Q: What surface of the target does this antibody Fv cover?

A: A patch of strands and loops on a putative tail protein from a viral metagenome, mixing acidic, polar and hydrophobic side chains. Every structure and binding outcome here is computed, not measured.

Q: Here is the target: MPQAGIEVPDIGARVYHSASQVIPHIATTTLAFNSERWDTDTIHDLVINNSRLTCKTAGKYLISASVEWAPNAVGYRQLVLFLNGGINIAMVNPNANAIATTRITISTVYNLAINDYVEVLAYQTSGGNLNINPAGNWTPEFMIQRIG

And the starting Fv: VH: DVQLQESGPSLVKPSQTLSLTCSVTGDSVTRNDWSWIRKFPGNRLEYMGYVKKNGSPEYNPSLKSRISITRDTSKNQYYLDLNSVTTEDTATYYCANGLLAYWGQGTLVTVSA VL: DIVLTQSPATLSVTPGNSVSLSCRASQSVDSNLHWYQQKSHESPRLLIKYATSLQSGIPSRFSGSGSGTDFTLSINSVETEDFGMYFCQQNKEGPVTFGGGTKLEIK

Folding the sequences together gives this model.
Amino acid sequence: MPQAGIEVPDIGARVYHSASQVIPHIATTTLAFNSERWDTDTIHDLVINNSRLTCKTAGKYLISASVEWAPNAVGYRQLVLFLNGGINIAMVNPNANAIATTRITISTVYNLAINDYVEVLAYQTSGGNLNINPAGNWTPEFMIQRIG
Amino acid sequence: DVQLQESGPSLVKPSQTLSLTCSVTGDSVTRNDWSWIRKFPGNRLEYMGYVKKNGSPEYNPSLKSRISITRDTSKNQYYLDLNSVTTEDTATYYCANGLLAYWGQGTLVTVSA
Amino acid sequence: DIVLTQSPATLSVTPGNSVSLSCRASQSVDSNLHWYQQKSHESPRLLIKYATSLQSGIPSRFSGSGSGTDFTLSINSVETEDFGMYFCQQNKEGPVTFGGGTKLEIK
Repeated sequence: MPQAGIEVPDIGARVYHSASQVIPHIATTTLAFNSERWDTDTIHDLVINNSRLTCKTAGKYLISASVEWAPNAVGYRQLVLFLNGGINIAMVNPNANAIATTRITISTVYNLAINDYVEVLAYQTSGGNLNINPAGNWTPEFMIQRIG
Repeated sequence: DVQLQESGPSLVKPSQTLSLTCSVTGDSVTRNDWSWIRKFPGNRLEYMGYVKKNGSPEYNPSLKSRISITRDTSKNQYYLDLNSVTTEDTATYYCANGLLAYWGQGTLVTVSA
Repeated sequence: DIVLTQSPATLSVTPGNSVSLSCRASQSVDSNLHWYQQKSHESPRLLIKYATSLQSGIPSRFSGSGSGTDFTLSINSVETEDFGMYFCQQNKEGPVTFGGGTKLEIK
């Protein structure tokens, strides 16, 4: 939190995907993000590696994603915040919602060095292909904000 | 809506530099990434590179020693320079946005003595 | 570089019939695979983005499927305006690459 009279740099990004993405049954899939709501530190690249939010200013970051799955009541849904293509830094895997669509938010705070990057992995056990469809301002969304 | 238009010479001699301009309307060159693509005779497409929102370029490694992509924010334009051209650089050159959803009409550049 | 292999190289079809065009990637591109149409003397036109999502303004007879390494563009009930070249393109990893194309022609 800034002190009175001190400017704190706004360092962060919020990205989303404007197209449906198919998640195959029991196949871990990296979510793509083709659009930016904001990016104050060149954290995201639209052209190459658009699944990544890449740290350019070292520090502690709030990292979050919000995903709605297409309607399906079978099995479970998993999201992972995935560091540098190798390390899980947060994970959530509720069962599918039997009555409504399944909606998941995942968050963590993590210390990132310059060039560390985070992605969102999706995994599901519905028995067939299952989409993540774009909607509103809540799905799919992926964001990072430096907090210290 | 976003529109892109290529301009520049249609004929360049071997060993010279090919220089093209893309004029952008309906968007700012600082709000998006902007690409150059070329199509050779025989329908082969090659992605050449792009300039990012922050002005930094990225190039196809096959061209890295010869290519430069720059921009002029005051004119809302970005540019392709390809050095030391040969007849094998004869192609139709396109500018496009970073997502390759909006393309210019293309300009044929022939490299010939 | 990720190589995209399109097949067949040429596909002849009678208008009104349906077709499928194949694109295979040399390694997984997840869903970062896009389809373009290019008619003679025109710029490429984006048809399908991210494997399955129809671009705004494109007729619903076009559809895309696949993920990972195997992708298909389908045209239901081909119309005479659909003849031309079709390219797939990936942007999962740099450099961006295109397939060699499939020519769709009248039978």

Its heavy chain (HC) and light chain (LC) are each numbered sequentially. Say whether LC Asp30Ser, Ser53Gly and Asn91Asp raise binding.

A: They don't; they lower predicted binding, so the start stays. LC Asn91 hydrogen-bonds to target Val47's backbone, and aspartate, lacking a side-chain donor, loses that bond. LC Gly53 gives up target Ala19, while LC position 30 remains peripheral. Either loss could matter.

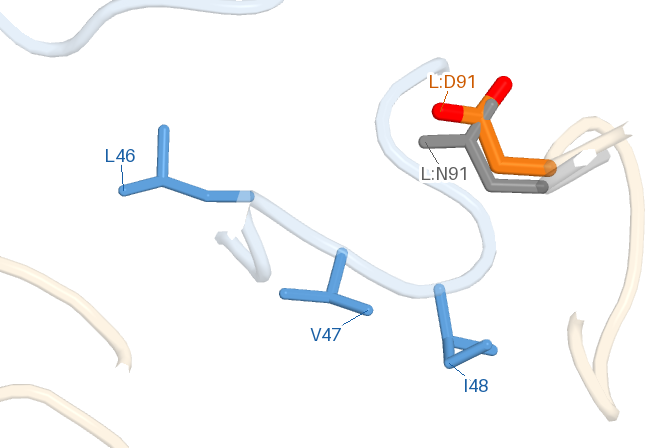
LC Asn91Asp beside target Leu46, Val47 and Ile48, with the old side chain gray, the new orange and the target blue. Each close-up shows one of several predicted models, with close polar atoms joined by dashes; the text goes by what most predictions agree on, which may be fewer bonds.

Q: Is HC Asp33Tyr with LC Lys49Asn and Gly94Asn an upgrade?

A: Yes, a predicted upgrade, and all are carried forward. HC Asp33 sits near target Asp45, a like charge. Tyrosine instead lies against target Asp45, Leu46 and Val47, hydrogen-bonding to Glu36 and the backbone of His44 and Leu46. Trading repulsion for these contacts plausibly helps. LC Asn94 also meets target Ile48, though contacts with target Ala19 and Thr42 fade.

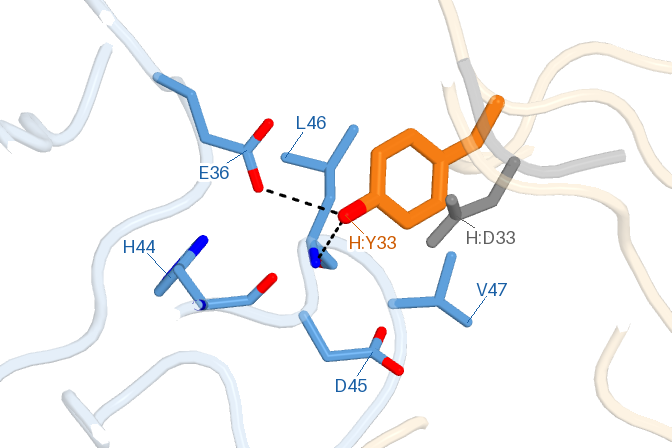
HC Asp33Tyr with target Glu36 and His44 through Val47.

Q: I'm tempted to drop HC Tyr33Leu and Leu99Ile with LC Tyr50Leu. Would I miss a better binder?

A: No, drop them; predicted binding falls sharply. The complex cannot be placed reliably, so new contacts are unknown. Leucine, though, cannot reproduce the hydroxyl bonding of HC Tyr33, or of LC Tyr50 with target Asn50.

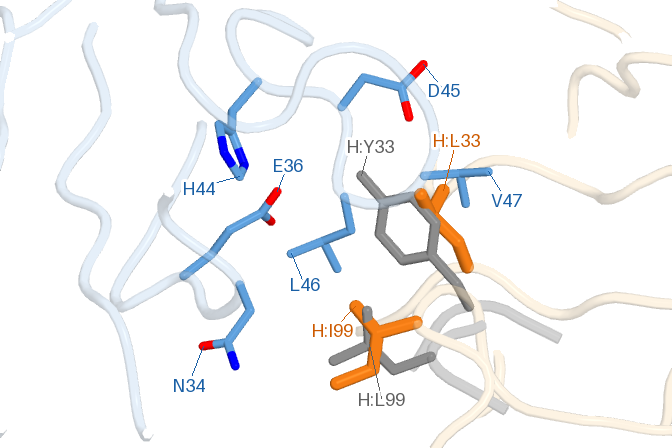
HC Tyr33Leu and Leu99Ile with target Asn34, Glu36 and His44 through Val47.

Q: Verdict on HC Tyr33Leu and Tyr50Leu with LC Tyr50Trp?

A: Strongly detrimental in the prediction, with no trustworthy structure. All three tyrosines combine packing with hydrogen bonding, HC Tyr50 at target Asp45, so the blame cannot be apportioned.

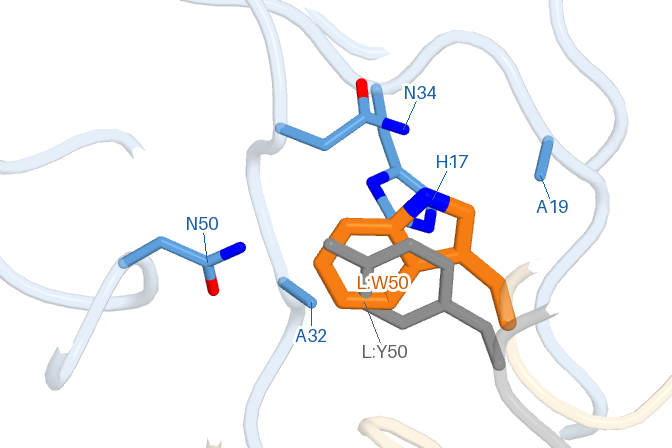
LC Tyr50Trp with target His17, Ala32, Asn34 and Asn50.

Q: Do HC Lys52Arg, Leu99Ile and Ala101Asp raise binding?

A: They don't; predicted binding is flat, and they are left behind. Arginine preserves lysine's salt bridge to target Asp45, suggesting either positive charge serves. Isoleucine trades target Asn34 for a graze of Leu46, and HC position 101 has no lasting contact either way.

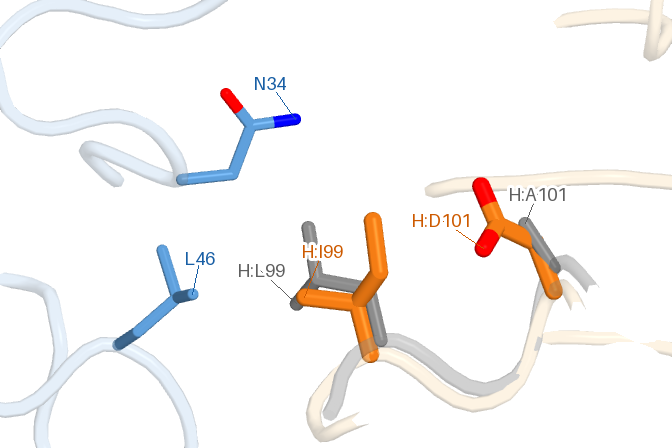
HC Leu99Ile and Ala101Asp with target Asn34 and Leu46.

Q: Is HC Tyr33Leu with LC Asp30Asn and Tyr50His an upgrade over the best design so far?

A: No, a large predicted downgrade, with the binding geometry uncertain. LC Asp30 only brushes target Thr30, so the lost tyrosines are likelier causes.

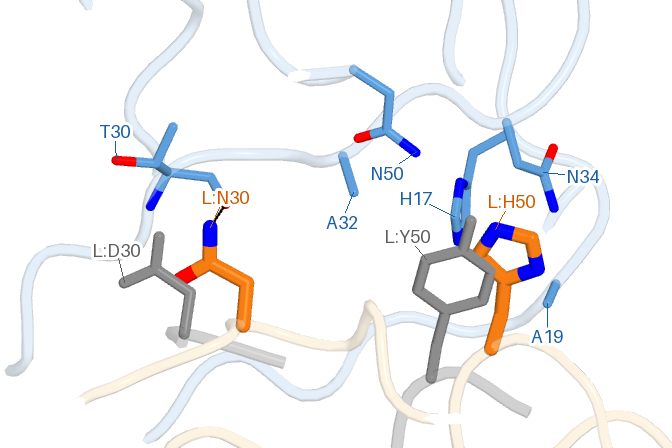
LC Tyr50His and Asp30Asn with target His17, Thr30, Ala32 and Asn50.

Q: Would skipping HC Lys53Asn, Gly98Met and Leu99Ala mean missing a better binder?

A: No, expected binding declines steeply, and no dependable arrangement emerges. The mutations remove the charge paired with target Glu36, shorten the side chain against target Asn34 and add bulk near target Val47. Any could hurt.

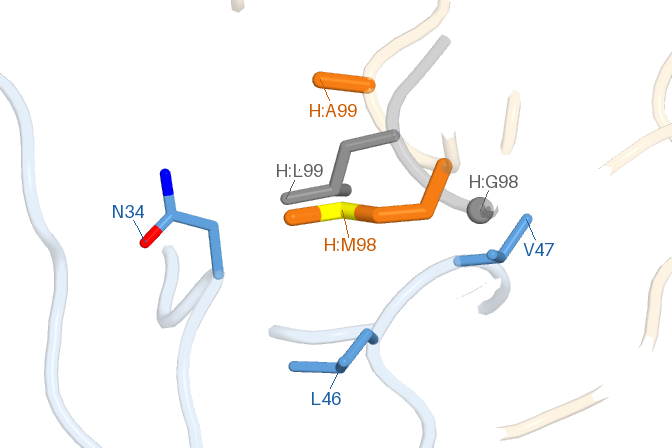
HC Gly98Met and Leu99Ala with target Asn34, Leu46 and Val47.

Q: Verdict on HC Glu58Ile and Leu99Ile with LC Thr52Met?

A: Beneficial as modelled; this becomes the best design so far. The longer methionine reaches target Pro24 as well as Val22, and removing HC Glu58 may ease repulsion near target Asp45. HC Ile99 only skims the target. Elsewhere, HC Lys53 and LC Ser53 gain bonds to the target backbone, while HC Tyr33 loses its bond to target Leu46.

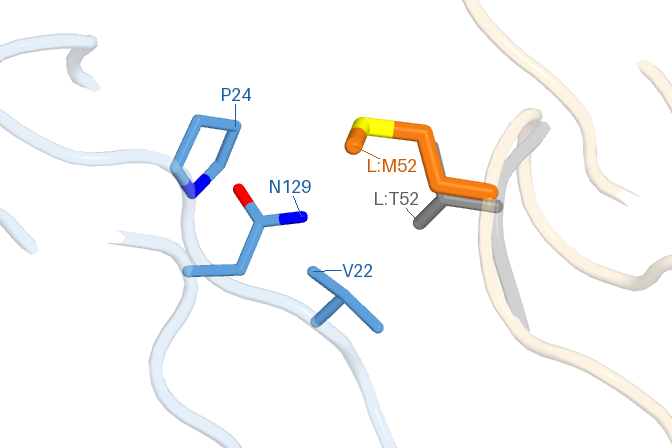
LC Thr52Met with target Val22, Pro24 and Asn129, the old binder laid onto the new pose.

Q: Say whether HC Ala101Asp with LC Tyr50Val and Ser53Gly raises binding.

A: It does in the prediction, and all are kept. Valine gives up target His17 and Asn50 but rests against Gln21 and Ala32. Glycine loses serine's bonds to the backbone of target Ser20 and Val22. However, LC Asn49 now hydrogen-bonds to target His17 and Ser20's backbone, perhaps because smaller neighbours let it approach. HC Asp101 makes no lasting contact.

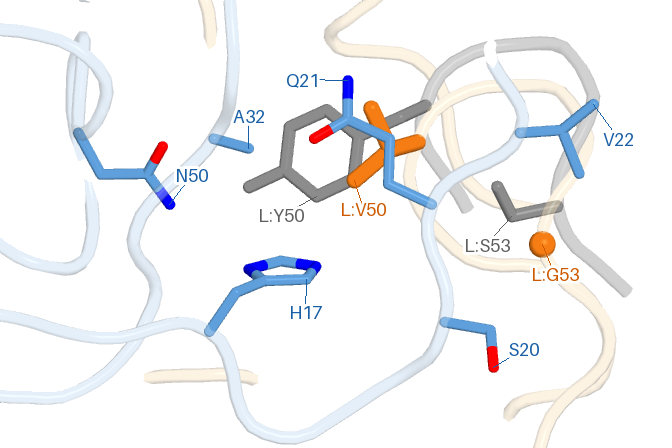
LC Tyr50Val and Ser53Gly with target His17, Ser20, Gln21, Val22 and Ala32.

Q: Is HC Tyr33Leu with LC Asn32Arg and Asn91Ile an upgrade?

A: No, a major predicted downgrade. HC Leu33 retains only target Leu46, LC Ile91 loses the bonds to target Val47 and Asn49, and HC Lys52's salt bridge disappears. LC Arg32 newly reaches target Ser51 and Glu119, apparently without compensating.

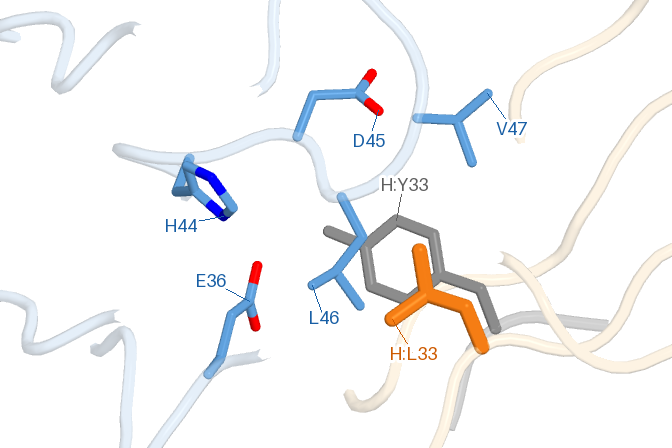
HC Tyr33Leu with target Glu36 and His44 through Val47.

Q: If I drop HC Lys53Leu with LC Asn49Asp and Asn94Val, do I miss a better binder?

A: No, computed binding declines. Leucine cannot form the salt bridge to target Glu36, and LC Asp49 keeps target His17 but loses Ser20's backbone. LC Val94 still meets target Ile48, so the polar losses seem more important.

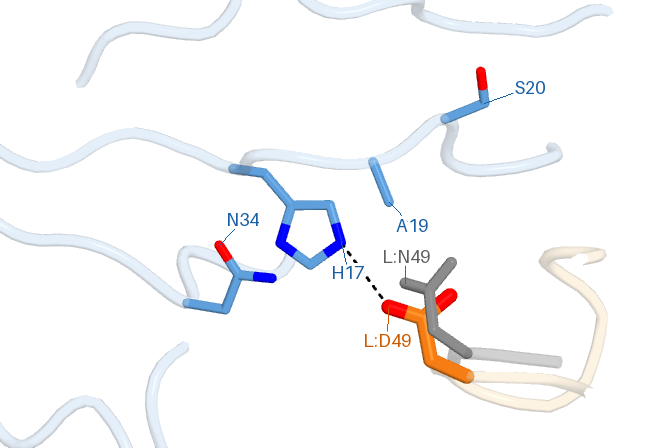
LC Asn49Asp with target His17, Ala19, Ser20 and Asn34.

Q: Verdict on HC Tyr33Ile with LC Gly53Leu and Asn94Gln?

A: Severely detrimental as predicted, with a structure too uncertain to read. Isoleucine lacks the ring and hydroxyl that engage target Glu36 and its neighbours, which may contribute, but the LC mutations are not cleared.

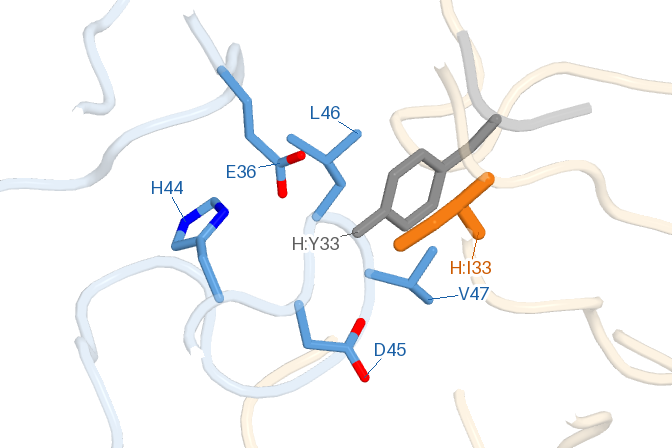
HC Tyr33Ile with target Glu36 and His44 through Val47.

Q: Does HC Gly98Arg with LC Asn49Lys and Gly53Thr raise binding?

A: It doesn't; modelled binding drops greatly. Arginine adds hydrogen bonds to target Asn34 and Ser35, and threonine to target Ser20 and Val22. Yet LC Lys49 loses asparagine's bonds, and HC Tyr33 and Lys53 no longer nestle against target Glu36. The new bonds seem not to repay that disturbance.

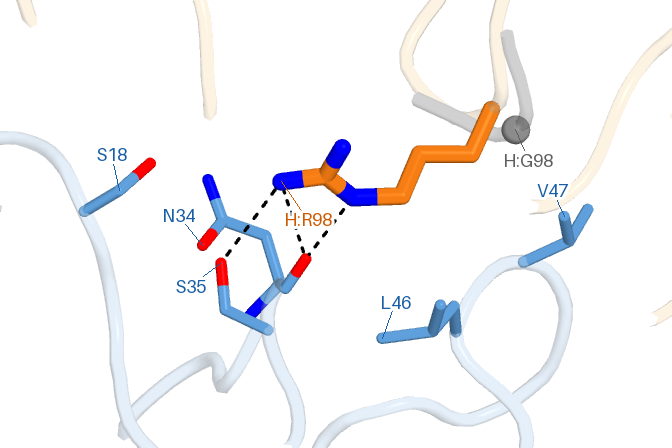
HC Gly98Arg with target Asn34, Ser35, Leu46 and Val47.

Q: Are LC Asn49Lys, Glu93Asp and Asn94Phe an upgrade?

A: No, a steep predicted downgrade. Lysine lies against target Ala19 instead of bonding to His17 and Ser20, suggesting it fits less well than the short amide. Phenylalanine keeps target Ile48, but HC Tyr50 loses it, and the hold on target Glu36 loosens. LC position 93 stays marginal.

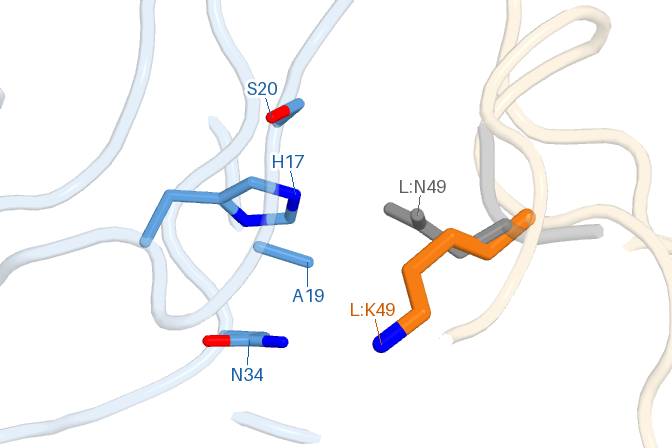
LC Asn49Lys with target His17, Ala19, Ser20 and Asn34.

Q: I'm tempted to drop HC Tyr33Gln, Tyr50Gln and Lys53Tyr. Would I miss a better binder?

A: No, predicted binding is far weaker. Both glutamines hydrogen-bond to target Asp45 but lose the rings' contact with Val47 and Ile48. HC Tyr53 exchanges the salt bridge with target Glu36 for bonds to Asp39. Hydrogen bonds alone appear insufficient here.

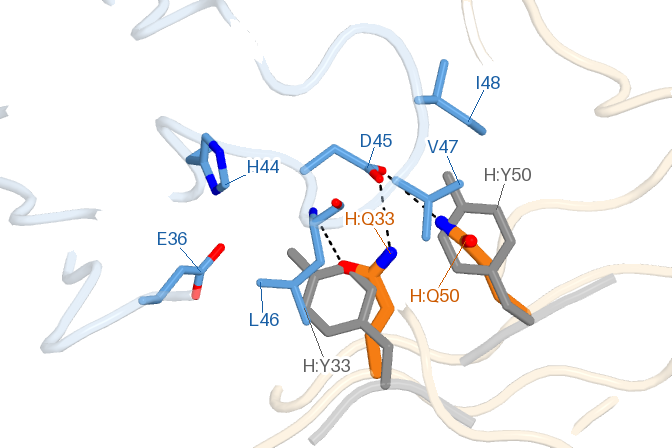
HC Tyr33Gln and Tyr50Gln with target Glu36 and His44 through Ile48.

Q: Which design is best overall?

A: The one from round nine, predicted to bind far better than the start, with a confidently modelled interface. It carries HC Asp33Tyr, Glu58Ile, Leu99Ile and Ala101Asp, plus LC Lys49Asn, Tyr50Val, Thr52Met, Ser53Gly and Gly94Asn.

Its sequence: VH: DVQLQESGPSLVKPSQTLSLTCSVTGDSVTRNYWSWIRKFPGNRLEYMGYVKKNGSPIYNPSLKSRISITRDTSKNQYYLDLNSVTTEDTATYYCANGILDYWGQGTLVTVSA VL: DIVLTQSPATLSVTPGNSVSLSCRASQSVDSNLHWYQQKSHESPRLLINVAMGLQSGIPSRFSGSGSGTDFTLSINSVETEDFGMYFCQQNKENPVTFGGGTKLEIK

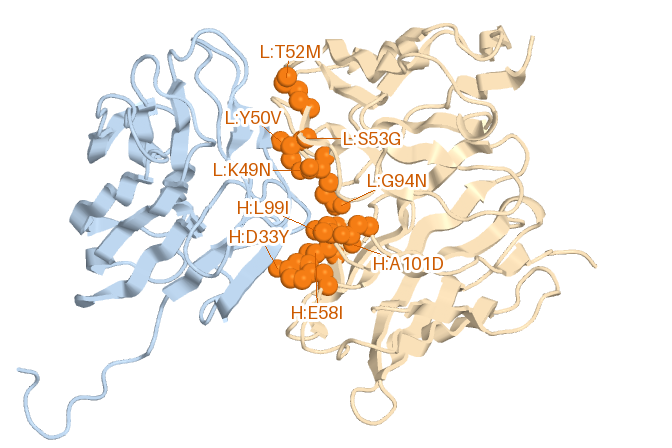
The final complex, target pale blue and binder pale orange, with side chains that differ from the start as orange spheres.

Q: What does this target want from a binder?

A: The predictions favor tyrosines at HC 33 and 50, covering the target's Asp45 to Ile48 loop while bonding to its acids, and positive charges at HC 52 and 53 for target Asp45 and Glu36. They favor asparagines at LC 49 and 91 for bonding to the target backbone, with LC Val50, Met52 and Asn94 against target Ala32, Val22 and Ile48 respectively.

They disfavor acid near target Asp45, replacing HC Tyr33 or Lys53, bulk at HC 98 and charge at LC 49. Because every round combines mutations, each single-position preference remains an inference.